# A nanobody against a carboxypeptidase regulatory-like domain

The starting design was a 114-residue nanobody that sat against strands and loops of its target, using all three CDRs and part of its framework. The target was a carboxypeptidase regulatory-like domain-containing protein from Myxococcota, possibly represented by a single domain. All structures and binding outcomes described here were computed rather than measured.

Target sequence: MMTRWMLLILLAACGATPSPTTTPTPTPIPTQPGYLSADGTRVNAERVYVGDCAPAGSRGGCHEITLRPDGTYRNFLYDAAITGTYTIAGTTVTLTGDDPAMSEQLTLSPDGEKLGTLTLKHTAPE

Starting nanobody: DVQLQESGGGLVQAGGSLRLSCAASGSISSMLLVGWWRQAPGKEREFVARILGRRGRALADSVKGRFTISIDSAENTLALQMNRLKPEDTAVYYCFAHRSDDYWGQGTQVTVSS

Predicted complex (target, then binder):
């Protein structure tokens, strides 16, 4: 009496191709110009932008806009000042007056050297 | 874009009066600052008078008590009333307005003869 048995075929059907494991690459933090705060909304030190000046020997000063690192501004128009808070978004500076009717927007040049028509006051190098 | 046009200049004898007007293509009452500057021959442009917001008026010391600045909202004009004029007031008078941008008029000549 003959025993019948067996066909062999082993197929290892492990479809375990390892998926490539990628460690997430940290997203680069956008770089702000060196004169701005880390979040880019303020200046990191006081900046004074100067425009037209009263002639020598007359009363009054120049048109000056001061931006402060605490988020306050002063827009000095000869012998009067508008004060309030500001924020920077890209090239737009929004000046929000203590009186909201005095609010305005100005364009900041990409290098920070101009604010509207006013030019940054520099300290002479030593 | 705001356009400014001055009128009311001319020749006047010392002690006389003139009223300058400045018409604007946009609302004058919407400006942060409106005012008058002047430039005499061979001199730099100098401040005369301004209105800041709705009520912050200032005048140069040389014109205080003689000049009055006002806004006529109905006419949408800025005015400069000039009384007791002196030869030293001879200049081109410029209308100025500011909100975000600066706007200048073309100027009107005022000549005060002695």
């Amino acid at each position: 009496m003959m025993t019948r048995w067996m066909l062999l075929i082993l197929l290892a059907a492990c479809g375990a191709t390892p998926s490539p494991t990628t460690t997430p690459t940290p997203t680069p933090i956008p770089t702000q110009p060196g004169y701005l705060s880390a979040d880019g909304t303020r200046v990191n030190a006081e900046r004074v932008y100067v425009g037209d000046c009263a002639p020598a020997g007359s009363r009054g000063g120049c048109h000056e806009i001061t931006l402060r690192p605490d988020g306050t501004y002063r827009n000095f128009l000869y012998d009067a000042a508008i004060t309030g808070t500001y924020t920077i978004a890209g090239t737009t500076v929004t000046l929000t007056g203590d009186d909201p009717a005095m609010s305005e927007q100005l364009t900041l040049s990409p290098d920070g050297e101009k604010l509207g028509t006013l030019t940054l006051k520099h300290t002479a190098p030593e | 874009d705001v356009q400014l046009q001055e009128s009311g200049g001319g020749l006047v004898q010392a002690g006389g009066s003139l009223r300058l007007s400045c018409a604007a293509s946009g609302s004058i009452s919407s400006m942060l600052l409106v005012g008058w500057w002047r430039q005499a021959p061979g001199k730099e442009r100098e401040f005369v008078a301004r209105i800041l917001g709705r009520r912050g008026r200032a005048l140069a010391d040389s014109v205080k008590g003689r000049f009055t600045i006002s806004i006529d909202s109905a006419e949408n004009t800025l005015a400069l009333q000039m009384n007791r004029l002196k030869p030293e007031d001879t200049a081109v008078y410029y209308c100025f307005a500011h909100r975000s941008d600066d706007y200048w008029g073309q100027g009107t000549q005022v000549t005060v003869s002695s």

Numbering is sequential along each chain and follows no antibody scheme. In CDR1, Leu32 rested on target Met102 and Glu104, and Leu33 on target Leu77. In CDR2, Arg50 formed a salt bridge with target Asp79, while Leu52 lay against target Ile82. In CDR3, His98, Arg99 and Ser100 hydrogen-bonded to the target stretch from Ala101 to Gln105. The framework met target Pro55, Arg59 and Tyr78.

Each design was made from, and compared with, the best one so far, called the baseline.

## 1. Leu52Tyr + His98Glu

The Leu52Tyr + His98Glu design was predicted to bind more weakly than the baseline. Leu52 had touched target Ile82, and His98 had hydrogen-bonded to target Glu104. The edited binder could not be placed reliably. Crowding by tyrosine and repulsion between glutamates were both plausible, but this design could not separate them.

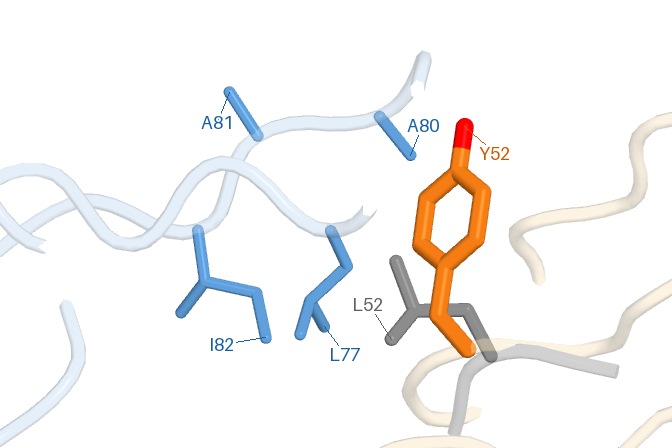
Leu52Tyr, with the old side chain in gray, the new one in orange, and target Leu77, Ala80, Ala81 and Ile82 in blue. Dashes in these pictures mark polar contacts in a single prediction; only those that persist from model to model count as bonds in the text.

## 2. Arg50Gly + Leu52Tyr

For predicted binding, Arg50Gly + Leu52Tyr was detrimental. Glycine removed the charge that had paired with target Asp79, while tyrosine enlarged the side chain beside target Ile82. No dependable complex emerged, and either edit could have contributed.

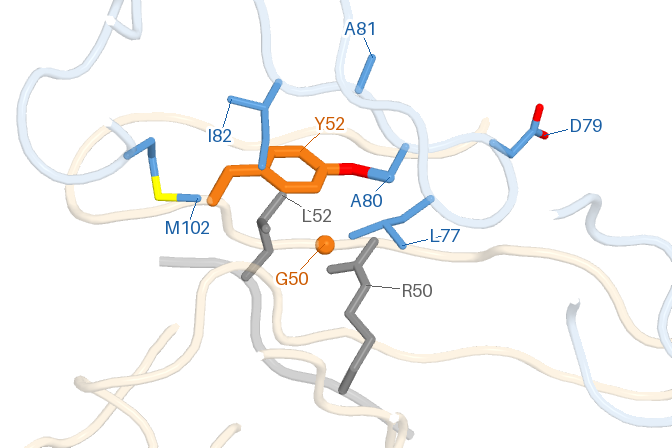
Arg50Gly + Leu52Tyr, with target residues including Asp79, Ile82 and Met102.

## 3. Leu52Tyr

Introducing Leu52Tyr alone brought a decline in predicted binding. The binder's placement was again uncertain, and this time the tyrosine was the only change. The nonpolar surface at target Ile82 probably suited a compact leucine better than a long ring with a polar tip.

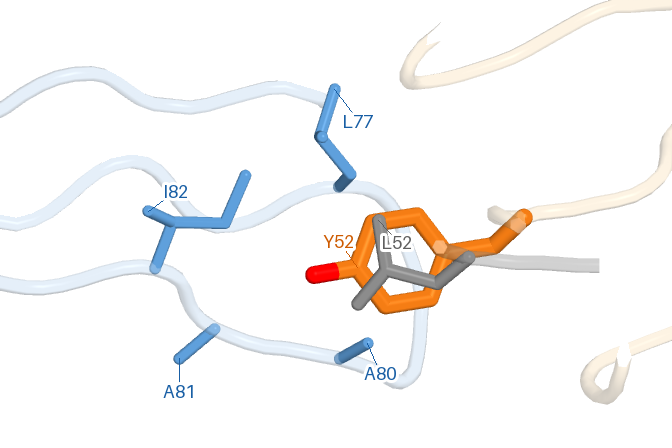
Leu52Tyr beside target Leu77, Ala80, Ala81 and Ile82.

## 4. Leu33Val

The computed outcome of Leu33Val was essentially no change in binding. Valine, though a carbon shorter, still reached target Leu77, suggesting some latitude in the size of an aliphatic side chain here. The starting design remained the baseline.

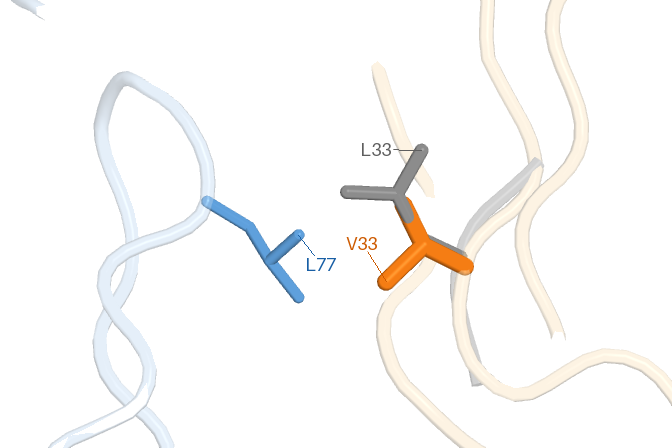
Leu33Val beside target Leu77.

## 5. Ser100Gln

When assessed, the Ser100Gln variant was predicted to bind more strongly, and it became the baseline. Glutamine kept serine's main-chain hydrogen bond to target Glu104 and its bond to the backbone of target Gln105. Its longer side chain also reached target Leu106.

The whole binder shifted. Framework Arg45 came against target Ala54 and hydrogen-bonded to the backbone of target Gly61, while Tyr94 replaced Glu46 against target Pro55. His98 lost its hydrogen bond to target Glu104, and Arg99 its bond to the backbone of target Ser103. The gain may have reflected this reseating as well as the added reach.

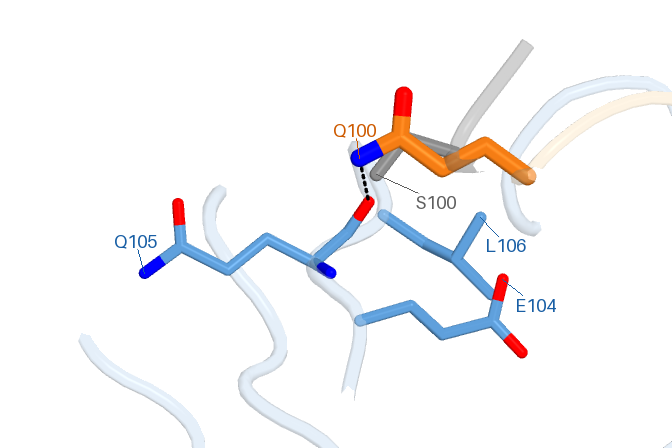
Ser100Gln with target Glu104, Gln105 and Leu106.

## 6. Arg50Ile

Adding Arg50Ile was expected to make binding weaker. Arg50 had lain against target Asp79 in a salt bridge that isoleucine could not form. Although the new geometry was unresolved, the result suggested that this acidic spot favored a long, positively charged partner.

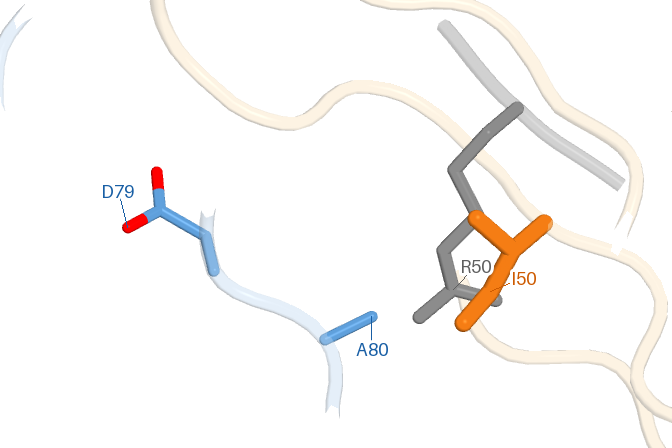
Arg50Ile with target Asp79 and Ala80.

## 7. Leu33Phe

The Leu33Phe design was predicted to bind more weakly than the baseline. Leucine had rested on target Leu77, whereas phenylalanine yielded no trustworthy arrangement. Since valine had been tolerated, the bulk or rigidity of the ring was a possible cause.

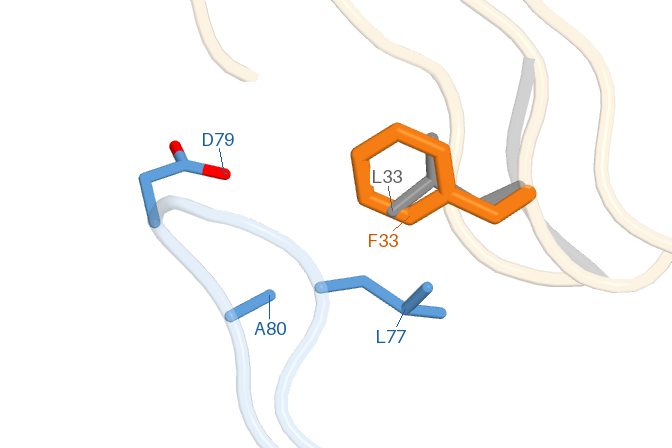
Leu33Phe with target Leu77, Asp79 and Ala80.

## 8. His98Asn + Asp102Gly

For modelled binding, His98Asn + Asp102Gly was detrimental. In the baseline, His98 touched target Leu77, and Asp102 lay against target His63 and hydrogen-bonded to it. Both replacements offered less surface, and glycine had no side chain for that bond. With no reliable complex, the loss could not be assigned to either.

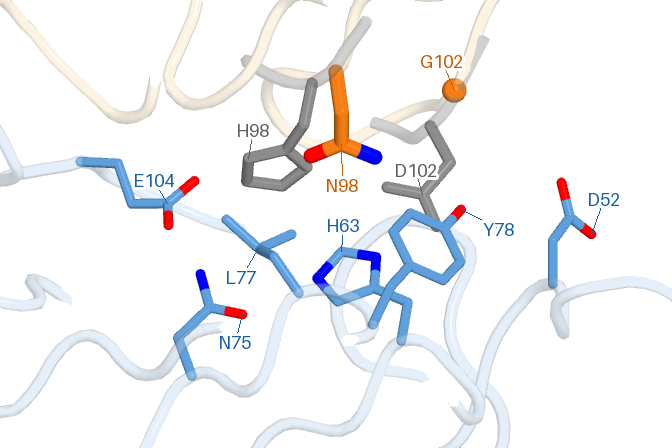
His98Asn + Asp102Gly, with target residues including His63, Leu77 and Glu104.

## 9. His98Tyr

Introducing His98Tyr brought a large improvement in predicted binding, and the edit was carried forward. Histidine had contacted target Leu77 alone. Tyrosine lay against target His63, Leu77 and Glu104, and hydrogen-bonded to target Asn75 and Glu104. Its ring offers a broad surface, and its hydroxyl can both donate and accept hydrogen bonds, a combination that apparently matched this partly nonpolar, partly polar site.

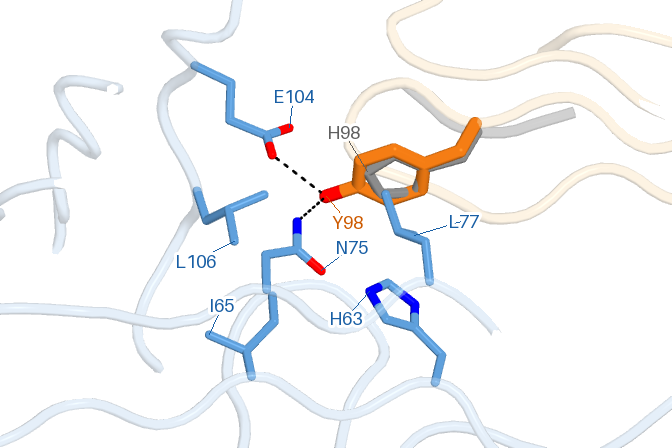
His98Tyr among target His63, Ile65, Asn75, Leu77, Glu104 and Leu106.

## 10. Tyr98Val

The computed outcome of Tyr98Val was a large loss of binding. Valine only grazed target His63 and Leu77, and the hydrogen bonds to target Asn75 and Glu104 disappeared. Binder Gln100 also lost its main-chain bond to target Glu104, suggesting that tyrosine had helped position the neighboring part of CDR3.

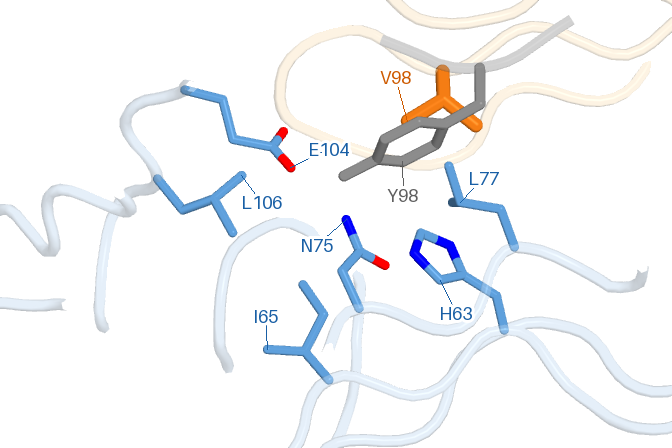
Tyr98Val, with target residues including His63, Asn75, Leu77 and Glu104.

## 11. Leu32Ile + Leu33Phe

On assessment, the Leu32Ile + Leu33Phe variant was predicted to bind less strongly than the baseline. Ile32 kept contact with target Met102 and Glu104 but no longer reached target Ile82. Phe33 still met target Leu77, and Arg99 regained its bond to the backbone of target Ser103. The missing contact may have mattered, but Leu33Phe had already been unfavorable alone, so the effect of isoleucine remained uncertain.

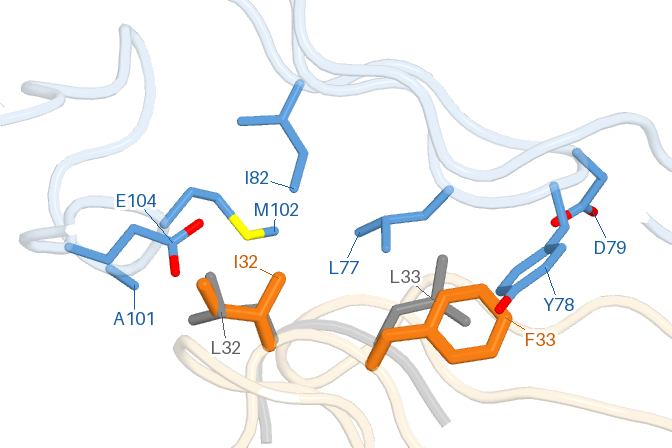
Leu32Ile + Leu33Phe, with target residues including Leu77, Ile82, Met102 and Glu104.

## 12. Asp101Gly

Adding Asp101Gly was expected to weaken binding. Both residues made only glancing contact with target Thr117, so the contacts did not explain the result. Glycine may have made CDR3 more flexible and costlier to order.

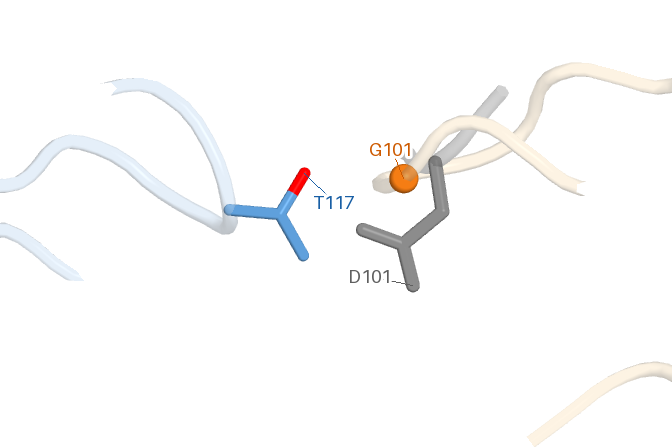
Asp101Gly near target Thr117.

## 13. Tyr98Leu

The Tyr98Leu design was predicted to bind far more weakly than the baseline. Its position on the target was uncertain, but leucine could not supply tyrosine's hydrogen bonds to target Asn75 and Glu104. Together with the valine result, this implied that hydrophobicity alone was insufficient here.

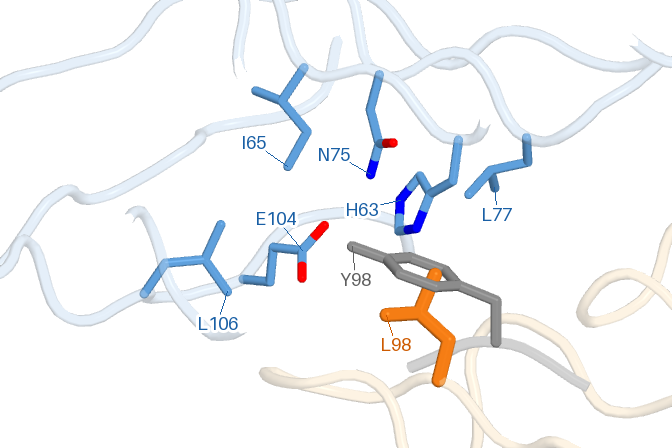
Tyr98Leu, with target residues including His63, Asn75, Leu77 and Glu104.

## 14. Leu32Trp

For predicted binding, Leu32Trp was strongly detrimental. Tryptophan stayed against target Met102 and Glu104, but both it and binder Leu52 lost target Ile82. Tyr98 no longer rested on target Glu104, and Gln100 lost its main-chain bond to that residue. New contacts, from Leu33 to target Ala80, Tyr98 to target Ile82 and Gln100 to target Glu104, did not compensate. The bulky indole seemed to have disturbed its neighbors.

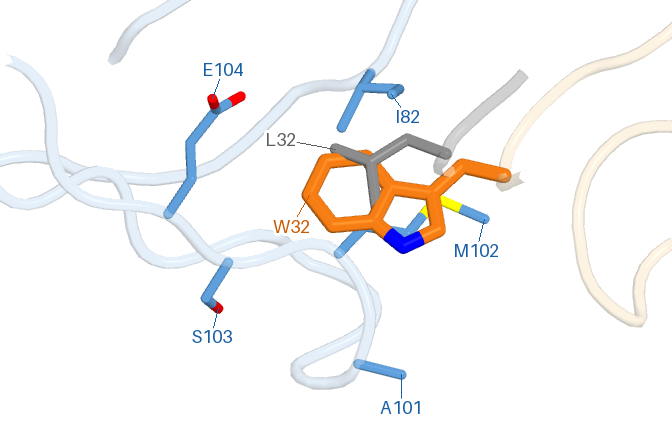
Leu32Trp, with target residues including Ile82, Met102 and Glu104.

## 15. Arg99Gly

Introducing Arg99Gly brought a large decline in predicted binding. Arginine had only brushed target Ser103 and Glu104, and glycine made no lasting contact. However, neighboring Gln100 lost its main-chain bond to target Glu104. Position 99 may therefore have mattered chiefly for the shape of the loop.

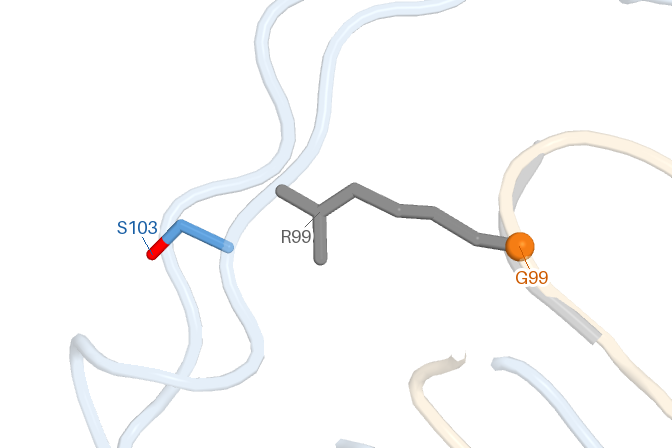
Arg99Gly near target Ser103.

## 16. Phe96Asp + Asp102Asn

The modelled outcome of Phe96Asp + Asp102Asn was a large loss of binding. Phe96 had lain against target Tyr78, whereas aspartate found no stable partner. Asp102 had nestled against target His63 and Tyr78 and hydrogen-bonded to both, whereas asparagine merely skimmed that tyrosine. A loosened grip around target Tyr78 was the likely cause, though each edit's share was unknown.

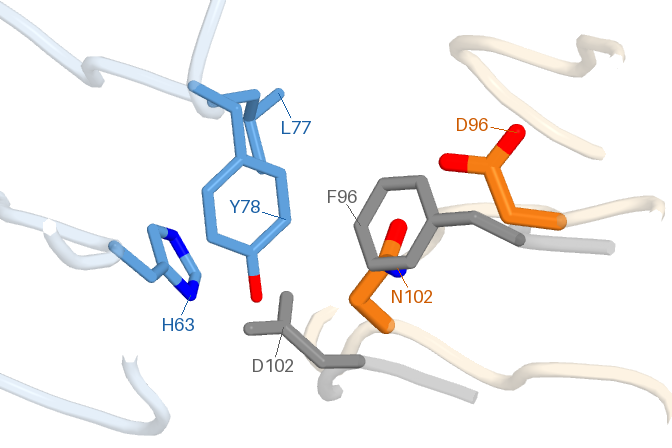
Phe96Asp + Asp102Asn with target His63, Leu77 and Tyr78.

## 17. Arg55Tyr

When assessed, the Arg55Tyr variant was predicted to bind less strongly than the baseline. In CDR2, Arg55 had made marginal contact with target Asp99, and tyrosine made none that persisted. A longer-range charge attraction may have been lost, but the contacts offered little explanation.

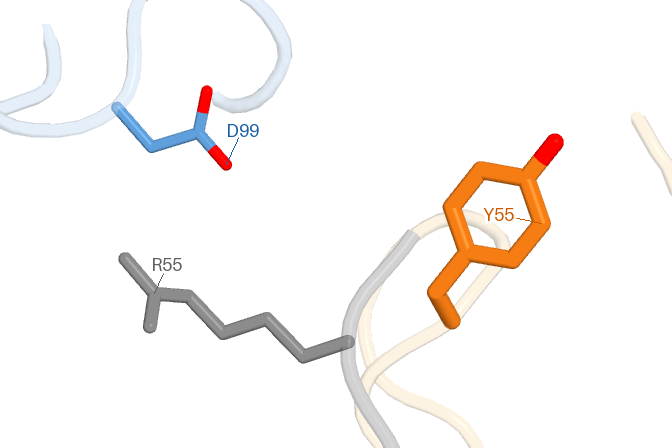
Arg55Tyr near target Asp99.

## 18. Leu33Met + Asp101Glu

Adding Leu33Met + Asp101Glu was expected to make binding tighter, and both edits were kept. Flexible methionine preserved the contact with target Leu77. Glutamate, a methylene longer than aspartate, settled against target Thr117, previously almost out of reach. Either could have improved the fit, and neither was tried alone.

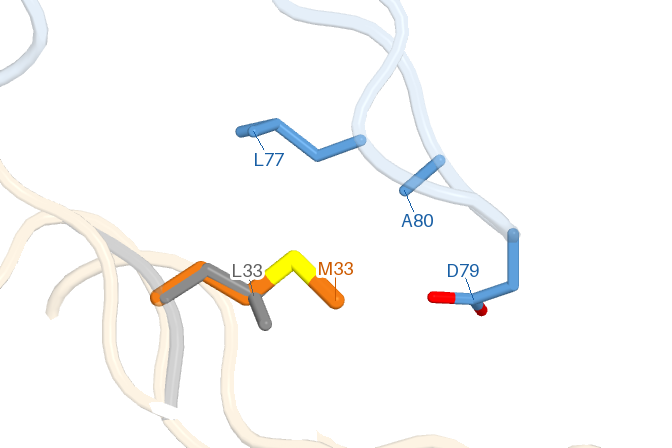
Leu33Met with target Leu77, Asp79 and Ala80.

## The resulting design

The best design carried Leu33Met + His98Tyr + Ser100Gln + Asp101Glu. Its interface was modelled with confidence, and it was predicted to bind far better than the start.

Final nanobody: DVQLQESGGGLVQAGGSLRLSCAASGSISSMLMVGWWRQAPGKEREFVARILGRRGRALADSVKGRFTISIDSAENTLALQMNRLKPEDTAVYYCFAYRQEDYWGQGTQVTVSS

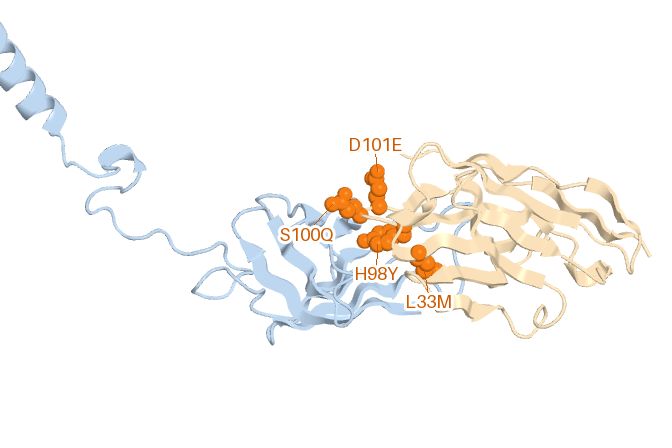
The final complex, with the target in pale blue, the binder in pale orange, and side chains that differ from the start as orange spheres.

## What the target wanted from a binder

The predictions most clearly favored tyrosine at binder position 98, with its ring against target His63 and Leu77 and hydrogen bonds to target Asn75 and Glu104. They also favored Gln100, which reached target Leu106 while bonding along that strand. Around this core they preferred Leu32 and Leu52 against target Ile82, an aliphatic residue at 33 against target Leu77, and Arg50 opposite target Asp79. Met33 with Glu101 was supported only as a pair, as was keeping Phe96 with Asp102 around target Tyr78.

The predictions disfavored the aromatic replacements tried at binder positions 32, 33, 52 and 55, aliphatic residues at 98, and loss of the positive charge at 50. They also disfavored glycine at 99 or 101, even though the side chains it replaced had scarcely met the target.